User: What surface does the binder cover on this target, a response regulator transcription factor from Alphaproteobacteria?

Target: MQPLRFLIIDDHPLFLEALEMALHVAFPMARVETADSIEAAHLALAKGARPDLILLDLKMPDIAGFEGVVSLKAASPRTPLCIISSISGEEIVHQLRDLGAAGFINKSEKREKIIAAVRQLLDGKLHFGVAADMPVLPGVAARQREIDILARLRELTPQQYKVLTLICEGKLNKQIAYELDIVETTVKAHITSIFKKLAIHNRTQAVLIMQRLKLQGLAVDQPESVMELEPSRAG

Starting minibinder: DRDEAKEEFISTVNIAQSLYTSLAREAKSRKDRRRILYRFAAAAERQAELYEDDIREELEEEVRERAKEMEEEIQ

Here is the predicted structure of the unmutated complex.
């Protein structure tokens, strides 16, 4: 009998070791391989790692994290990919499902619930939670939200659009200030204005908006082009 | 920023500590429980080493305090 193989992608040694121990208690013969980055995970897969389940820590729902989900699914399409994260939110979970994840587990879950989710995923079942397991709403509602988002993006100044782009790249306020040659207090003021114009409350929601538009192939590099929607890419 | 780094560390420790405590409570022997507690402290120290020197000592003190509290709670 071949032992179960797990690949855990997390750069936090404390959580990694706790999760590894929990998996070994539940699956005594399992082999657990760890990677401290998505690049390290790709190297392991390229060297012949064949995990039965990939557990990916998503610390922030930034563009790099979502691109990591897509690239891991492409590299190992038959292996279920489960996101394990402190992040919460129905929209984030739905987007991860759309990107090809098989499951989502909140890091704060009790050990027994984490293991139960792992068993479901190993059985080929999806695990996202009750609301996220429901069918996706009809495309009409989704398209209307996309049109509304594009209209709001047009209200951003070119400088604010640059700030939004850097936020979605995971840049800290100090890094944004340095790159745009402005002071950090000005960056904070821009962020406040961006959030009001987009009707959002945090950086996570900003990343979700931009990742959704990018996945639909919409051009968001310049404000003038954001109103052009490709009907064949809806939904 | 130091405040964001400290908050991230504390959040990570809170989350992981729940798992270590659960594992220790189900351990079959006192020796296994002490091993799990030791691994918590060692892993938390390795986590603290990922941070800059100027906050690392504070984080290591936090680890020692939590390890003592965890040991008392489980024992």
């Amino acid at each position: 009998m071949q032992p179960l193989r797990f690949l855990i992608i997390d750069d936090h040694p404390l959580f990694l070791e706790a999760l590894e121990m929990a998996l070994h208690v539940a699956f005594p013969m399992a082999r657990v391989e760890t990677a401290d980055s998505i690049e390290a995970a790709h190297l392991a897969l390229a060297k012949g790692a064949r995990p039965d389940l990939i557990l990916l820590d998503l610390k922030m729902p930034d563009i790099a994290g979502f691109e990591g989900v897509v690239s891991l699914k492409a590299a190992s399409p038959r292996t279920p990919l489960c996101i394990i994260s402190s992040i919460s939110g129905e929209e984030i979970v739905h987007q991860l499902r759309d990107l090809g994840a098989a499951g989502f587990i909140n890091k704060s879950e009790k050990r027994e619930k984490i293991i139960a989710a792992v068993r479901q995923l190993l059985d080929g079942k999806l695990h996202f939670g009750v609301a996220a397991d429901m069918p996706v709403l009809p495309g009409v509602a989704a398209r209307q939200r996309e049109i509304d988002i594009l209209a709001r993006l047009r209200e951003l100044t070119p400088q604010q659009y640059k700030v939004l782009t850097l936020i979605c790249e995971g840049k800290l306020n100090k890094q944004i200030a340095y790159e745009l040659d402005i002071v950090e207090t000005t960056v904070k003021a821009h962020i406040t204005s961006i959030f009001k114009k987009l009707a959002i409350h945090n950086r996570t929601q900003a990343v979700l908006i931009m990742q959704r538009l990018k996945l639909q192939g919409l051009a968001v590099d310049q404000p003038e082009s954001v109103m052009e929607l490709e009907p064949s890419r809806a939904g | 920023d130091r405040d964001e780094a400290k908050e991230e560390f504390i959040s990570t420790v809170n989350i992981a500590q729940s798992l270590y405590t659960s594992l220790a409570r189900e351990a079959k022997s006192r020796k296994d429980r002490r091993r799990i507690l030791y691994r918590f402290a060692a892993a938390a120290e390795r986590q603290a080493e990922l941070y800059e020197d100027d906050i690392r000592e504070e984080l290591e003190e936090e680890v020692r305090e939590r390890a003592k509290e965890m040991e008392e709670e489980i024992q």

Reply: Two binder helices cover a largely nonpolar patch that includes the target's Pro13, Leu14, Phe15, Ala18 and Met21. Around it lie His12, Glu17, Lys59, Lys107 and Arg111. All structures and binding effects here are computed, and none of these binders has been made or tested.

User: What does the step p.Leu23Ile/p.Arg39Gln do?

Reply: Predicted affinity rises, making this the current lead. In the first helix, Ile23 keeps the target's Met21 and Arg111 and trades Val25 for Ala22. In the second, Gln39 still touches Met21 but lacks arginine's salt bridge to Glu17. The binder's Thr12 and Ile36 gain contacts with Leu14 and Met21, while its Tyr20 leaves Leu14. Improved nonpolar packing may be responsible, though neither replacement can be credited alone.

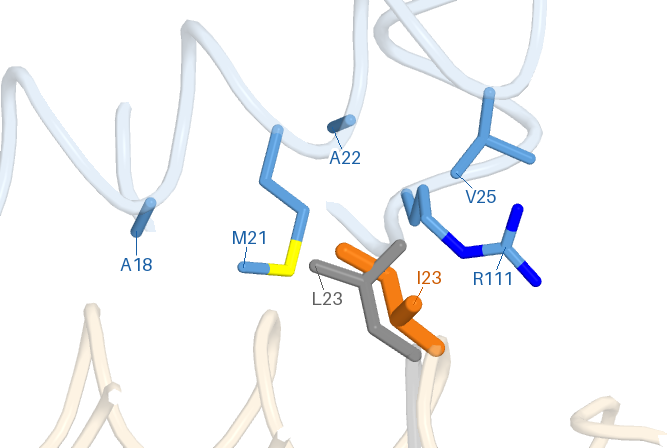
Position 23 in p.Leu23Ile, with the old side chain gray, the new one orange, and target Met21, Ala22, Val25 and Arg111 blue. Here and below, any dashes link polar atoms that lie close in one sampled model; the text goes by what most predictions agree on, which may be fewer bonds.

User: And p.Ala44Asn, in the second helix?

Reply: That is expected to be a weaker binder. Both residues rest against the target's Leu14, so a larger, polar amide probably suits that greasy neighbor less than a methyl group does.

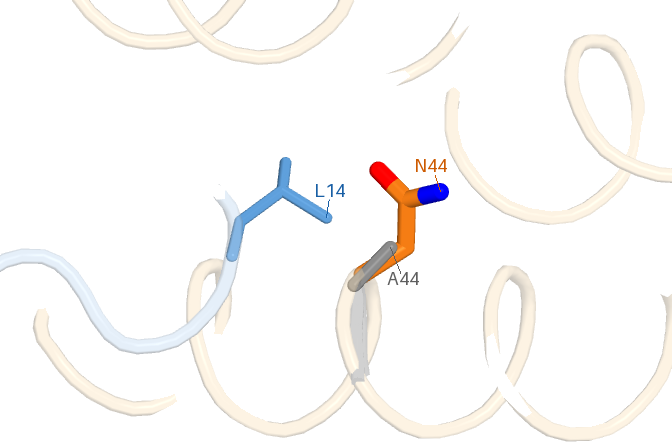
The replacement p.Ala44Asn beside target Leu14.

User: What about p.Leu50Gly?

Reply: Predicted affinity falls. Leu50 lies against the target's Pro13, a contact that glycine gives up, although the binder's Gln47 now reaches it. Glycine may also loosen the second helix.

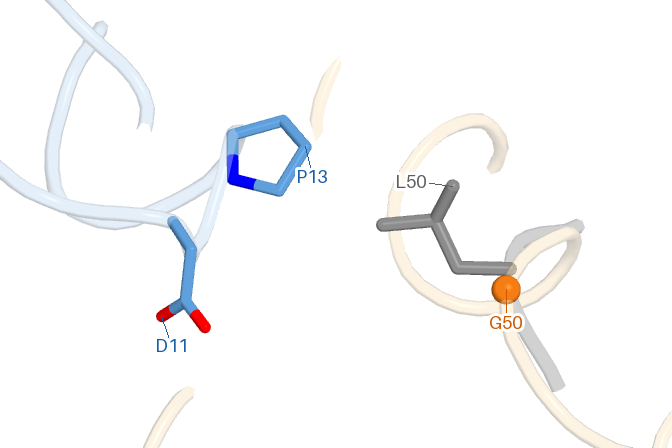
The replacement p.Leu50Gly near target Asp11 and Pro13.

User: How does p.Glu26Arg/p.Arg46Lys fare?

Reply: It is expected to be a much weaker binder. Glu26 forms a salt bridge with the target's Arg111, whereas Arg26 brings like charges together. Lys46 preserves the bridge to Glu17 and adds contact with Pro13. The charge reversal is the likelier cause, but the two are not separated.

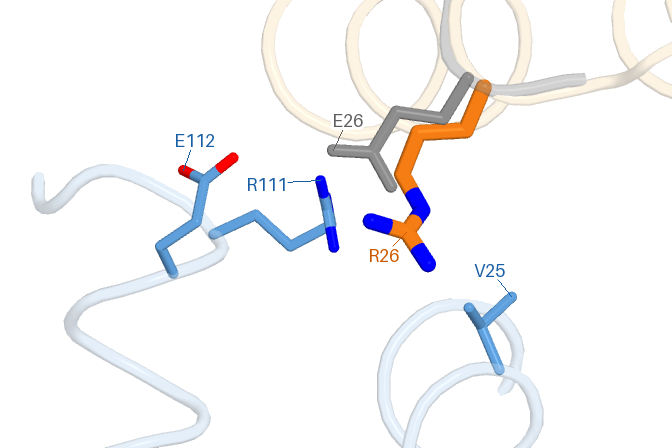
The replacement p.Glu26Arg with target Arg111 and Glu112.

User: What happens with p.Gln47Arg?

Reply: Predicted affinity falls sharply. Gln47 sits against the target's His12 and Leu14 and hydrogen bonds to the Leu14 backbone. Arginine bonds to His12 but loses Leu14 and puts positive charge near Lys59. The binder's Glu8 also loses its hydrogen bond to His12, and Thr12 loses its packing, suggesting a disturbance across both helices.

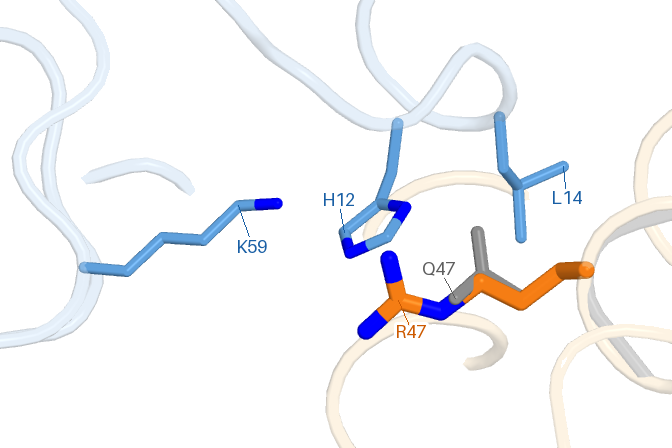
The replacement p.Gln47Arg near target His12, Leu14 and Lys59, with the old binder laid onto the new pose.

User: And p.Ala44Leu?

Reply: A weaker binder is expected. Leucine still meets the target's Leu14. The binder's Ala43 loses Glu17, while Tyr20 gains it and Arg46 gains Pro13. Since both polar and nonpolar replacements lose ground here, size is the likely problem.

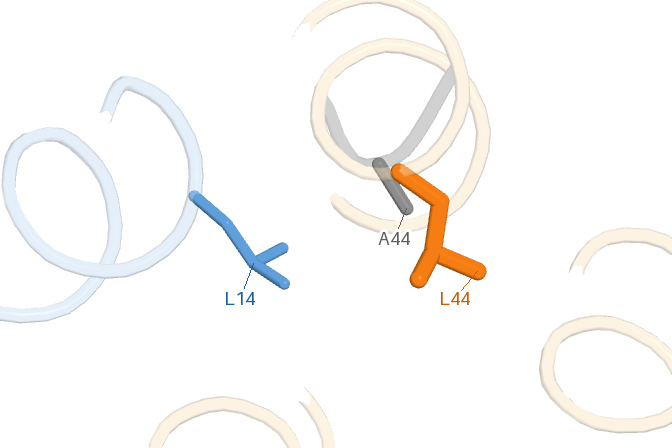
The replacement p.Ala44Leu beside target Leu14.

User: What does p.Gln47Glu do?

Reply: This is expected to be a stronger binder, and it becomes the current lead. Glutamate retains glutamine's packing and its hydrogen bond to the target's Leu14 backbone, and adds one to His12. A carboxylate of nearly the same shape can plausibly accept both bonds, and its charge may suit nearby Lys59.

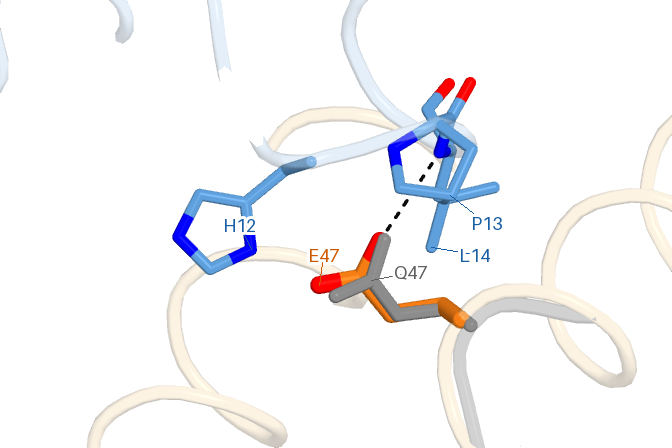
The replacement p.Gln47Glu with target His12, Pro13 and Leu14.

User: How about p.Ser11Glu/p.Gln39Arg?

Reply: Predicted affinity is essentially unchanged, so the current lead stays. Unlike serine, Glu11 engages the target, hydrogen bonding to Ser86. Arg39 recovers the salt bridge to Glu17, but the binder's Glu8 loses its bridge to Lys59. These changes may cancel.

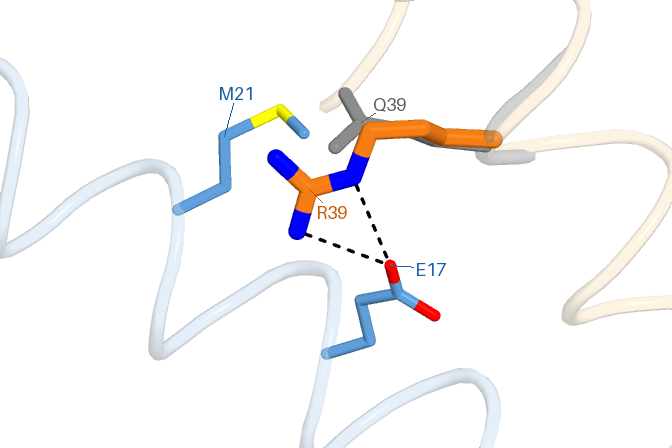
The replacement p.Gln39Arg with target Glu17 and Met21.

User: What comes of p.Leu19Glu/p.Ser22Asn?

Reply: Predicted affinity falls steeply, and the binder cannot be placed reliably, leaving its new contacts unknown. In the current lead, Leu19 nestles against the target's Ala18 and Arg111, and Ser22 hydrogen bonds to Arg111. Burying a charge at position 19 could be costly, though Asn22 may contribute.

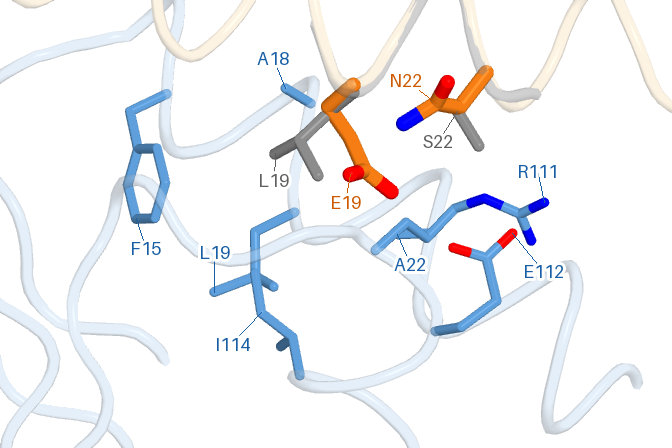
The replacements p.Leu19Glu/p.Ser22Asn near target Ala18 and Arg111, with the variant laid onto the earlier design's pose.

User: And p.Ile15Trp, in the first helix?

Reply: It is expected to be a weaker binder. Isoleucine touches the target's Phe15 and Lys107. Tryptophan adds the target's Ala18, Leu19 and Ile114, plus a hydrogen bond to the Lys107 backbone. However, the binder's Glu8 loses its bridge to Lys59 and Thr12 leaves His12, so the bulky ring may displace the helix.

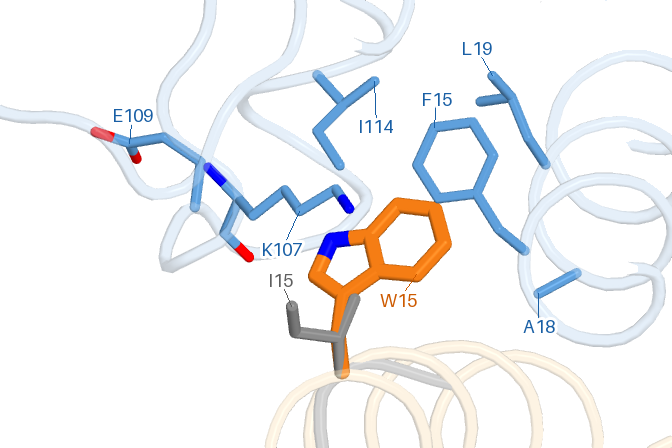
The replacement p.Ile15Trp among target Phe15, Lys107 and Ile114, with the old binder laid onto the new pose.

User: What is the effect of p.Glu47Leu?

Reply: A far weaker binder is expected. Leucine's side chain can form neither of glutamate's hydrogen bonds, and only grazes the target's Leu14. The binder's Glu8 also loses His12 and Lys59. This site appears to need a polar acceptor.

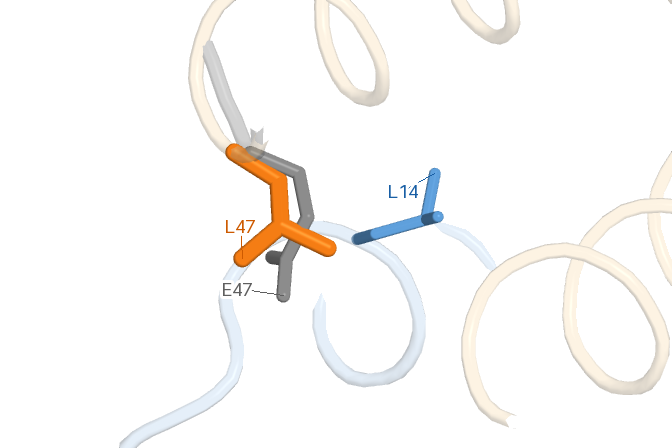
The replacement p.Glu47Leu near target Leu14, with the old binder laid onto the new pose.

User: What about p.Phe40Lys/p.Arg46Met?

Reply: Predicted affinity falls. Lys40 hardly reaches the target's Leu14, which phenylalanine packs against, and Met46 exchanges the Glu17 salt bridge for contact with Pro13. The binder's Tyr20 and Glu47 gain contacts, but Glu8 loses His12 and Lys59. Either replacement could be responsible.

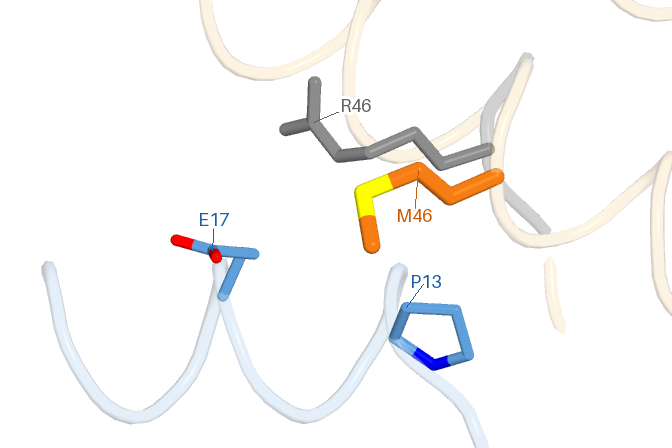
The replacement p.Arg46Met with target Pro13 and Glu17.

User: How does p.Tyr20Met/p.Glu26Asp compare?

Reply: Predicted affinity rises, and this becomes the current lead. Like tyrosine, Met20 lies against the target's Ala18 and Met21. Asp26 keeps the Arg111 salt bridge and remains near the like-charged Glu112. The binder's Gln39 gains a hydrogen bond to Glu17. Flexible methionine may fit more comfortably, but such similar contacts do not settle the cause.

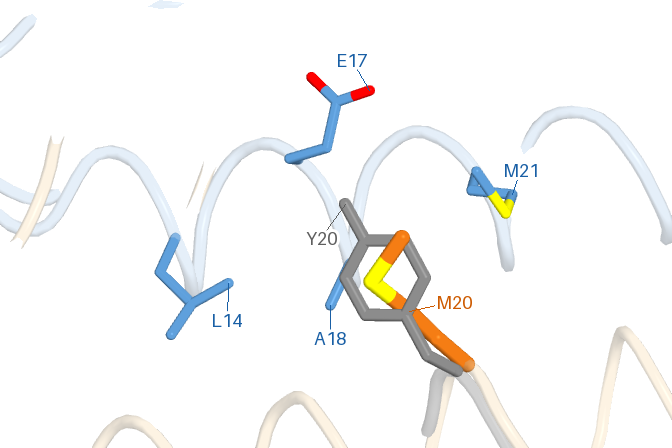
The replacement p.Tyr20Met with target Ala18 and Met21.

User: And p.Leu19Tyr/p.Ala44Arg?

Reply: This pair is expected to give a weaker binder. Tyr19 keeps leucine's contacts, adds the target's Phe15 and hydrogen bonds to the Lys107 backbone, while the binder's Ser22 gains a bond to Glu112. Arg44 still touches Leu14. Crowding at position 44 would fit the earlier steps, but the effect of Tyr19 alone is unknown.

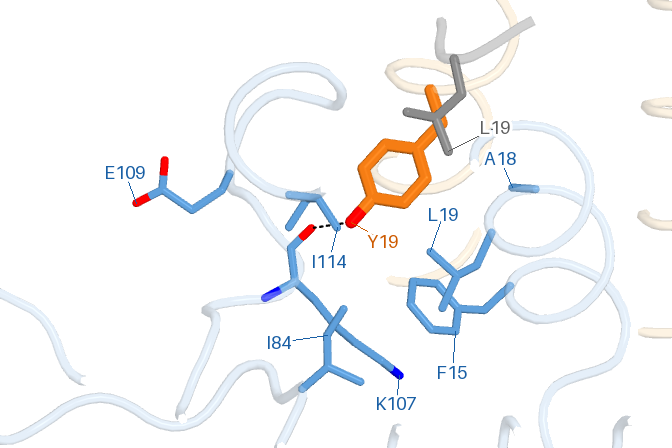
The replacement p.Leu19Tyr among target Phe15, Ala18 and Lys107.

User: What does p.Ala16Tyr/p.Ile23Val do?

Reply: Predicted affinity falls dramatically, and no dependable bound arrangement emerges. In the current lead, Ala16 sits against the target's Leu14, and Ile23 against Met21, Ala22 and Arg111. Tyrosine may be too large for alanine's space, and valine may leave a gap.

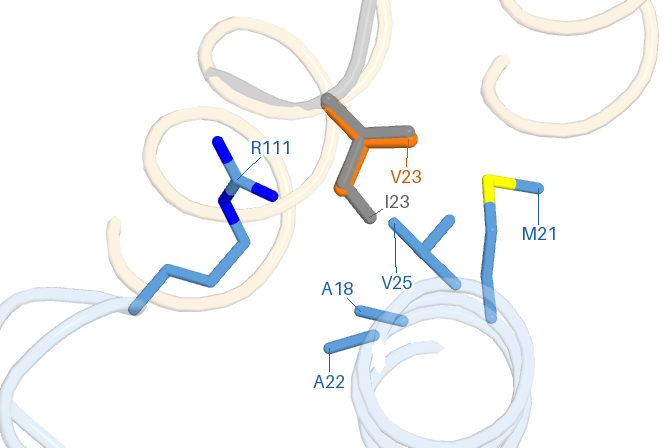
The replacement p.Ile23Val near target Met21, Ala22 and Arg111, with the variant laid onto the earlier design's pose.

User: Which design comes out best overall?

Reply: The one carrying p.Tyr20Met/p.Leu23Ile/p.Glu26Asp/p.Arg39Gln/p.Gln47Glu. It is expected to be a much stronger binder than the start, and its interface is modelled with confidence.

Its sequence: DRDEAKEEFISTVNIAQSLMTSIARDAKSRKDRRRILYQFAAAAEREAELYEDDIREELEEEVRERAKEMEEEIQ

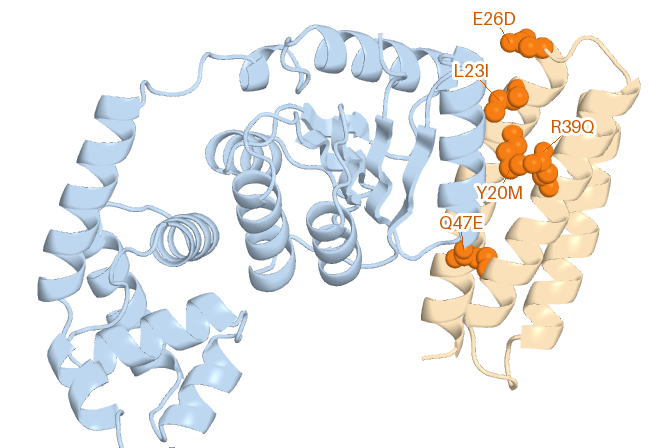
The final complex, with the target pale blue, the binder pale orange and side chains that differ from the start as orange spheres.

User: So what does this target want from a binder?

Reply: The predictions favor a close fit around the target's Leu14, supplied by the binder's Thr12, Val13, Ala16, Phe40, Ala43 and Ala44. Position 44 does best small, and 16 probably does too. Medium-sized nonpolar side chains at binder positions 15, 19, 20, 23, 36 and 50 cover the rest of the patch, including Pro13, Phe15, Ala18 and Met21.

Among polar contacts, the clearest preference is glutamate at 47, bonding to the target's His12 and Leu14 backbone. The favored design also pairs its Glu8 with His12 and Lys59, Ser22 and an acidic residue at 26 with Arg111, and Gln39 and Arg46 with Glu17.

The predictions argue against arginine or leucine at 47, tryptophan at 15, glycine at 50 and extra bulk at 44. Paired replacements suggest, less firmly, avoiding positive charge at 26 or 40 and negative charge at 19. Added contacts need not raise predicted affinity, particularly when existing ones are lost.